Mutations in a helical minibinder against the flagellar protein FliJ

The target was FliJ from Oceanospirillales, a helical protein of the bacterial flagellar export apparatus.

Target sequence: MKRSERLQVVLRLYQRREDQAAEVVSRARGELDEHERQLQQLVDYQRDYHDGANTPGRGVSMAQWRRLQDYIEQLRGIIAQQERQVGLARVELERAQSVWQNAHLERRSMESAIERISKLEQLEQSRQEQKMLDELIQQQQQRQRLQGEN

Starting binder, 78 residues: NGISWLIKINRKLLKVLRENRRRRARRLEASDDDDDDDDDDDLKEQIKQYDKIISALEAFEPELLKEYEAAAQQQAQQ

The site ran along two target helices and the loop between them. Its middle offered the aromatic and aliphatic side chains of Y45, Y49, L68, Y71, L75 and I78, bordered by glutamines and by charged residues such as E31, E34, D48 and R67. The binder laid two helices of its own against this surface. None of these binders was made or assayed, and all structures and effects on binding are computed predictions. Each variant was compared with the parent sequence, meaning the best design up to that point.

1. Y50M gave a far lower predicted affinity and was discarded. In the parent sequence, this tyrosine on the binder's second helix rested against target I78. With methionine, the binder could not be placed reliably on the target. Methionine is hydrophobic but narrow and flexible, so the position may depend on the breadth and rigidity of a ring.

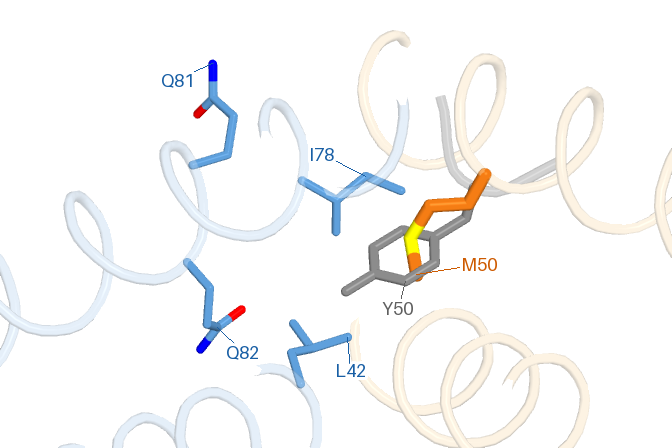
Y50M is shown with the old side chain in gray, the new in orange, and target L42, I78, Q81 and Q82 in blue. The close-ups each come from a single predicted structure, whose polar contacts are dashed; the text counts only contacts that most of the models share.

2. The L13R variant was expected to be a much weaker binder and was dropped. L13, on the first helix, had lain against target Y45 and L75, whereas the arginine variant had no dependable bound arrangement. A likely cause was the cost of forcing a long, charged side chain into a largely nonpolar part of the interface.

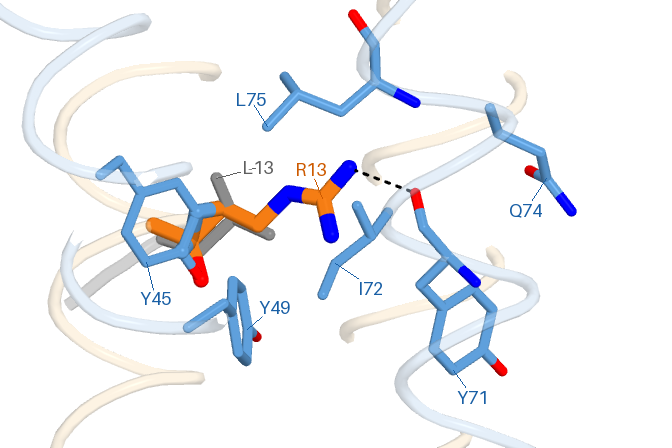
L13R is shown among target Y45, Y49, Y71 and L75.

3. K12R+I53Q left predicted affinity about the same, and the parent sequence stood. On the first helix, R12 preserved the lysine's salt bridge to target D48 and added packing against target Y45. On the second, I53 had touched target Q74, L75 and I78. Glutamine kept the I78 contact and hydrogen-bonded to target Q74 and the Y71 backbone. These bonds, with new contacts near the binder's N-terminus, may have offset the loss of nonpolar packing.

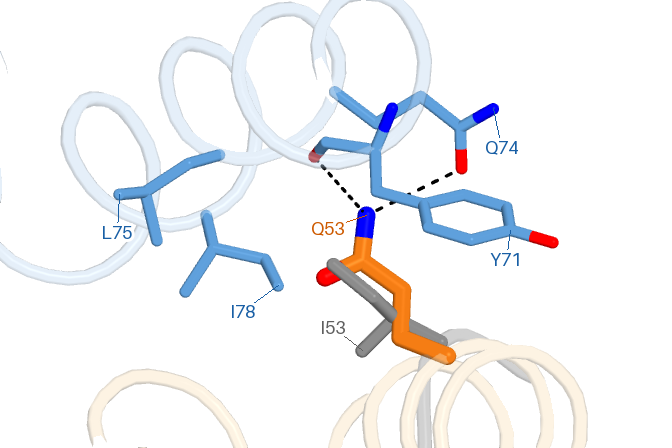
I53Q is shown with target Y71, Q74, L75 and I78.

4. With L17F, predicted affinity was far lower, and the mutation was set aside. L17, on the first helix, had only grazed target L42, L75 and I78, which might suggest room for something larger. Yet phenylalanine yielded no convincing complex. The rigid ring perhaps did not fit the available space, although no specific clash could be established.

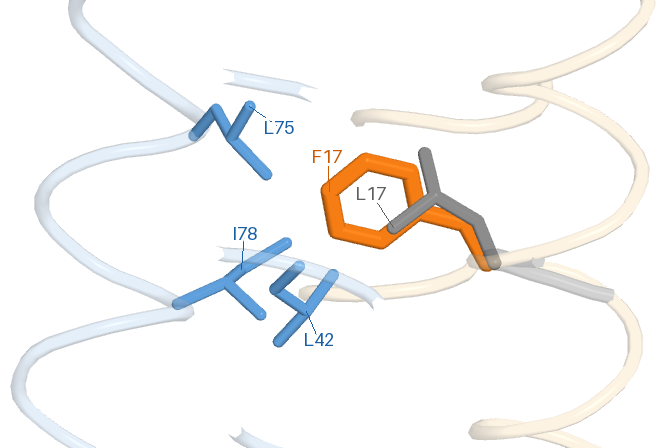
L17F is overlaid on the earlier design's pose, beside target L42, L75 and I78.

5. I9M was expected to make a stronger binder, and this variant became the parent sequence. Isoleucine at this first-helix position had contacted target Y45 and D48. Methionine retained both, reached target Y49 and gained a hydrogen bond to Y45 involving the backbone. Elsewhere, binder K12 settled against target Y45, while binder I53 lost touch with target L75. The longer, unbranched side chain probably followed the surfaces of the two tyrosines more closely.

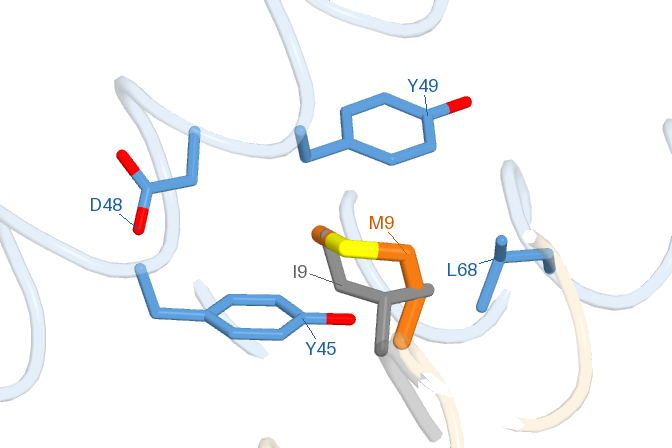
I9M is shown with target Y45, D48, Y49 and L68.

6. Y50N lowered predicted affinity sharply and was not kept. Asparagine made no persistent contact in place of the tyrosine's packing on target I78, and binder R24 lost its hydrogen bond to target Q38. Since a polar and a nonpolar replacement had both fared badly, the size and shape of the tyrosine seemed to matter.

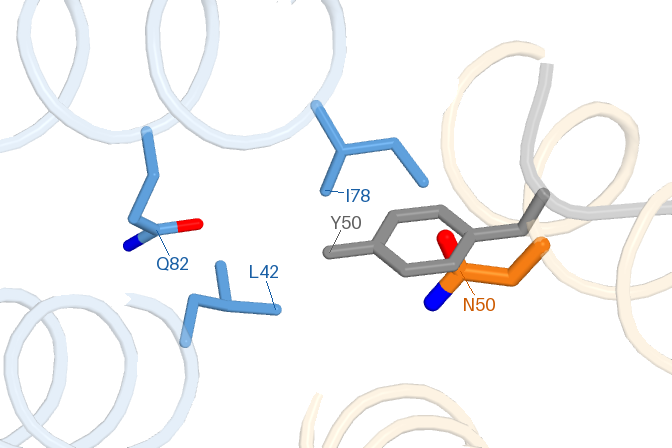
Y50N is shown near target L42, I78 and Q82.

7. For R23K+I53L, predicted affinity was higher, and both mutations entered the parent sequence. On the first helix, K23 kept the arginine's salt bridge to target E34, with less packing, and remained near the like charge of target R37. L53 added target Y71 and L75 to the Q74 and I78 contacts of isoleucine, and binder Q49 gained a hydrogen bond to the backbone of target G77. Leucine branches farther from the backbone and plausibly filled this patch better, but neither mutation was examined alone.

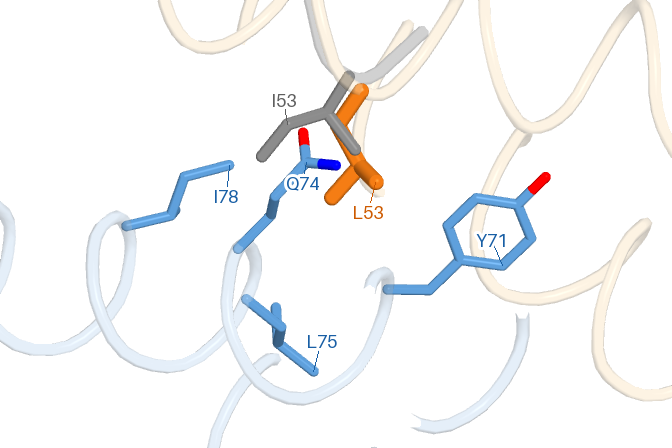
I53L is shown among target Y71, Q74, L75 and I78.

8. Q49D made no appreciable difference to predicted affinity and was not adopted. The glutamine, on the second helix, had bonded to the backbone of target G77 and leaned on I78. Aspartate instead hydrogen-bonded to target Q81, while binder V16 made contact with target Q41. The exchange appeared to be roughly even.

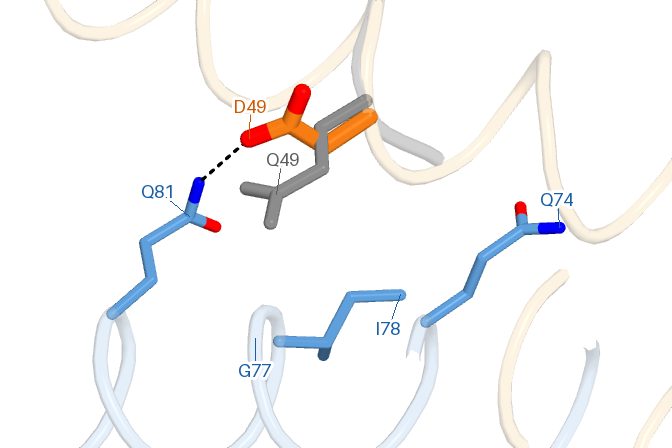
Q49D is shown with target Q74, G77, I78 and Q81.

9. R27H+F60V was expected to bind about as well as the parent sequence, which was retained. Histidine gave up the salt bridge from binder R27 to target E31. On the second helix, valine kept the phenylalanine's contacts with target R67 and Y71 but not Q64, and binder V16 again met target Q41. The lost salt bridge lay at one end of the site, where exposure to water may have limited its worth.

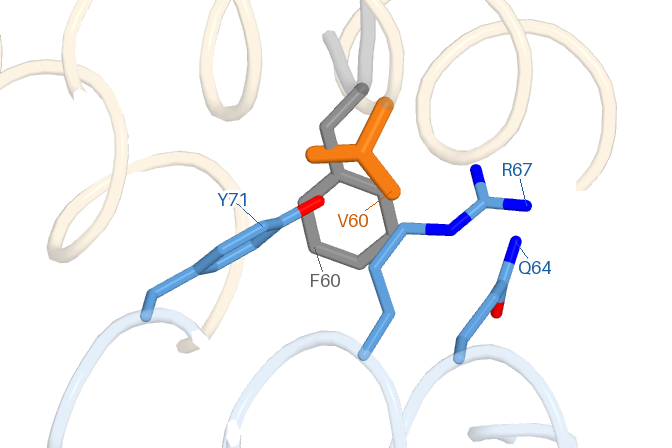
F60V is shown beside target Q64, R67 and Y71.

10. After A56E, predicted affinity was essentially unchanged, so alanine stayed. Glutamate at this second-helix position preserved the packing and backbone hydrogen bond with target Y71. It added a hydrogen bond to target Q74 but brought negative charge close to target D70, and the two effects may have cancelled.

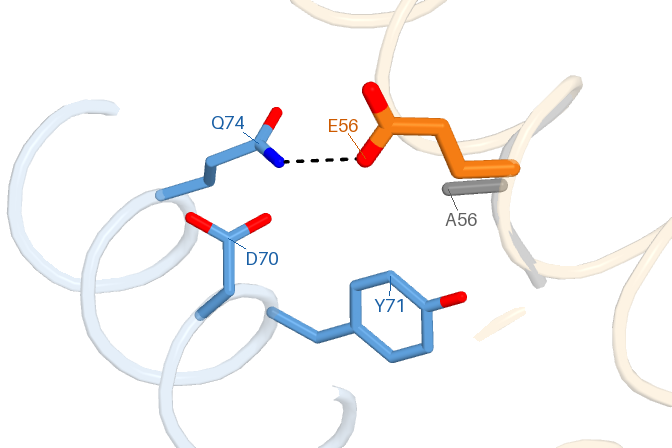
A56E is shown with target D70, Y71 and Q74.

11. L17F+L64F+E67H was expected to be a far weaker binder and was rejected. Binder L17 had lightly touched target L42 and I78. On the binder's second helix, L64 had packed against target Q64 and E67 had hydrogen-bonded to it. The variant gave no trustworthy model of the complex. L17F had been damaging alone and could account for this, leaving the effects of the other two mutations unknown.

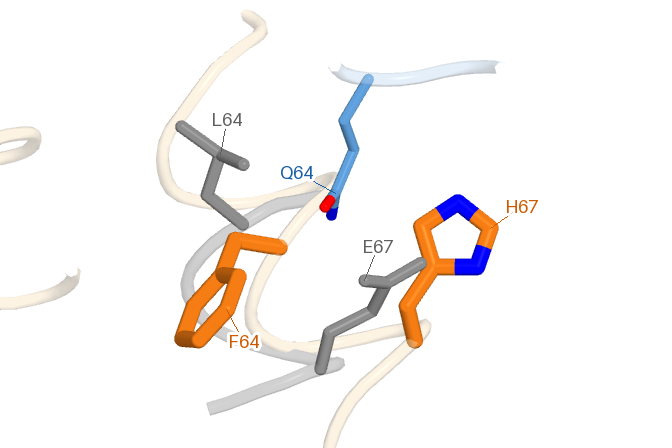
L64F+E67H is overlaid on the earlier design's pose, next to target Q64.

12. F60Y held predicted affinity level and was not carried forward. Like valine before it, tyrosine contacted target R67 and Y71 but lost Q64, while binder V16 picked up target Q41. The added hydroxyl made no evident hydrogen bond to the target, which may explain why it brought no benefit.

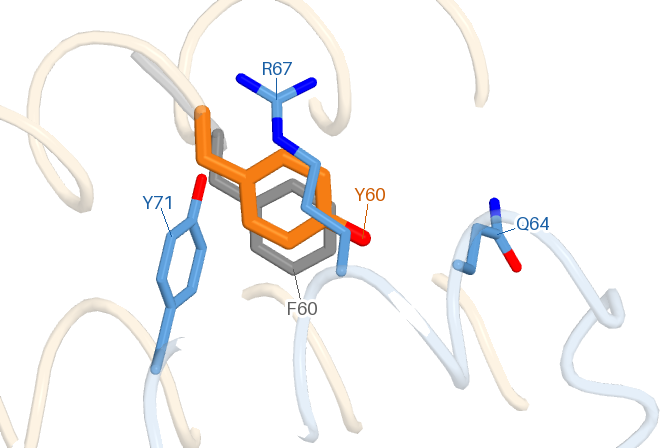
F60Y is shown with target Q64, R67 and Y71.

13. The predicted affinity of Q49E+F60W matched that of the parent sequence closely, and neither mutation was kept. E49 still lay against target I78 but lacked the bond to the G77 backbone, consistent with a carboxylate being unable to donate one. W60 added target L68 to the Q64, R67 and Y71 contacts. Either a gain balanced a loss, or both positions were tolerant, as earlier variants suggested.

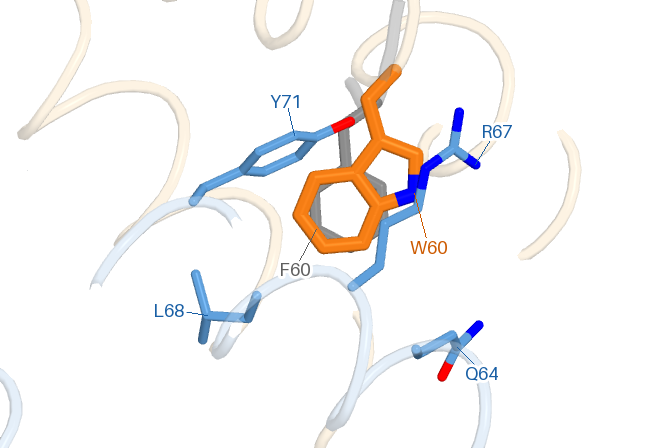
F60W is shown among target Q64, R67, L68 and Y71.

14. K12W+R24Q was expected to be neither stronger nor weaker, and the parent sequence remained. Tryptophan traded the lysine's salt bridge with target D48 for broader packing across D44, Y45 and D48. Binder Q24 only brushed target H35, Q38 and Q82, where arginine had hydrogen-bonded to both glutamines. Binder V16 and K23 gained packing, and binder Q49 lost its bond to target G77. Added surface contact apparently made up for the missing polar interactions.

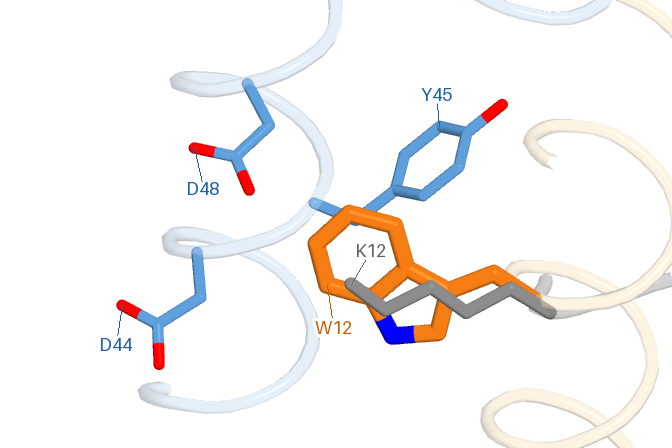
K12W is shown with target D44, Y45 and D48.

15. L6H+V16I+A56D had a higher predicted affinity and became the parent sequence. On the first helix, L6 had touched target V60 and L68. Histidine kept V60 and hydrogen-bonded to the backbone of R58 in the target loop, and neighbouring binder W5 also gained contact with R58. I16 packed against target Q41 and Y45, whereas valine had scarcely reached Q41 and L42. D56 kept the alanine's interactions with target Y71 and bonded to Q74, despite the nearby charge of D70. Binder K52 and L53 also gained interactions with target Q74. The neutral result for A56E hinted that the benefit arose on the first helix, but the three contributions were not separated.

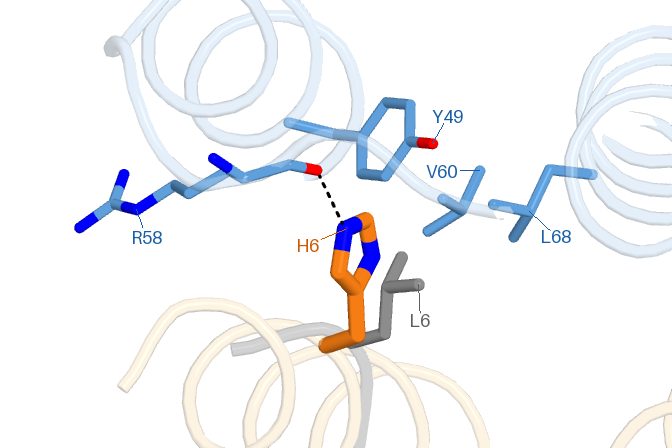
L6H is shown with target Y49, R58, V60 and L68.

16. D56E produced no clear change in predicted affinity, and aspartate was retained. Both acids interacted with target Y71 and Q74 and sat near D70. Binder L53 lost its backbone hydrogen bond with target Q74 and its contact with L75, at no evident cost. The length of the acidic side chain seemed to matter little.

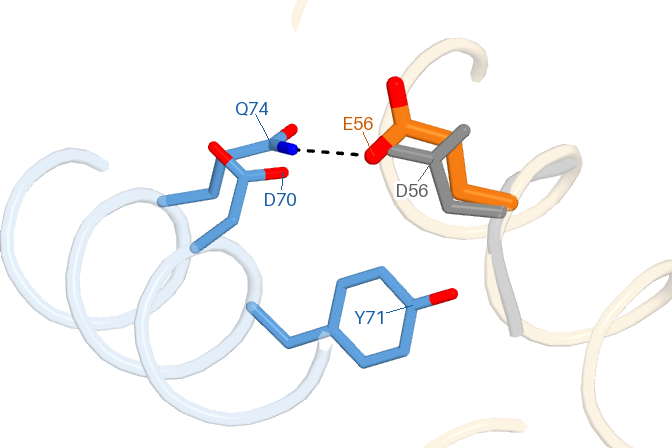
D56E is shown beside target D70, Y71 and Q74.

The best design was variant 15, which carried L6H+I9M+V16I+R23K+I53L+A56D relative to the start. It was expected to be a much stronger binder than the starting design, and its interface was modelled with confidence.

Final sequence: NGISWHIKMNRKLLKILRENRRKRARRLEASDDDDDDDDDDDLKEQIKQYDKLISDLEAFEPELLKEYEAAAQQQAQQ

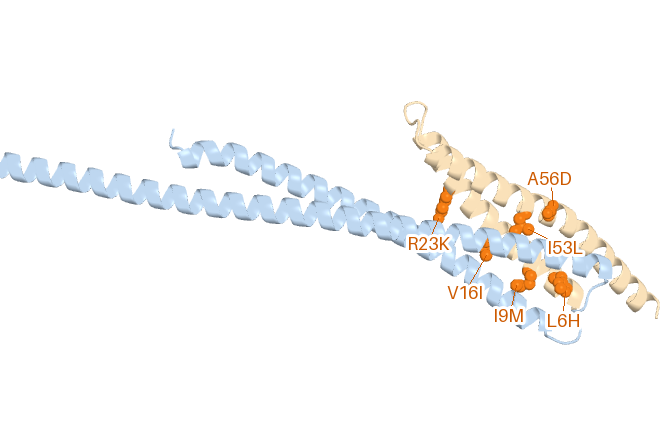
The whole final complex is shown with the target in pale blue, the binder in pale orange, and the side chains that differ from the start as orange spheres.

Against this target, the predictions favored two helices whose nonpolar side chains closely fitted the tyrosine-rich middle of the site. On the binder's first helix, this meant W5 against target Y49, a flexible methionine at position 9 spanning target Y45 and Y49, and leucine at 13. On the second, it meant tyrosine at 50 against target I78, with L57 and F60 against target Y71. Leucine at binder position 53, isoleucine at 16 and a histidine at 6 bonding to the target loop were also favored, though only as parts of combined mutations.

The border was more permissive. Binder K12, K23, R27 and E63 paired with target D48, E34, E31 and R67, respectively, but variants altered at binder positions 12, 24, 27, 49, 56 and 60 could keep their predicted affinity, and extra contacts alone did not ensure a gain. The changes to avoid, according to the predictions, lay in the binder's central contact surface: a charged arginine at 13, a bulky phenylalanine at 17, and a smaller, nonaromatic side chain in place of Y50.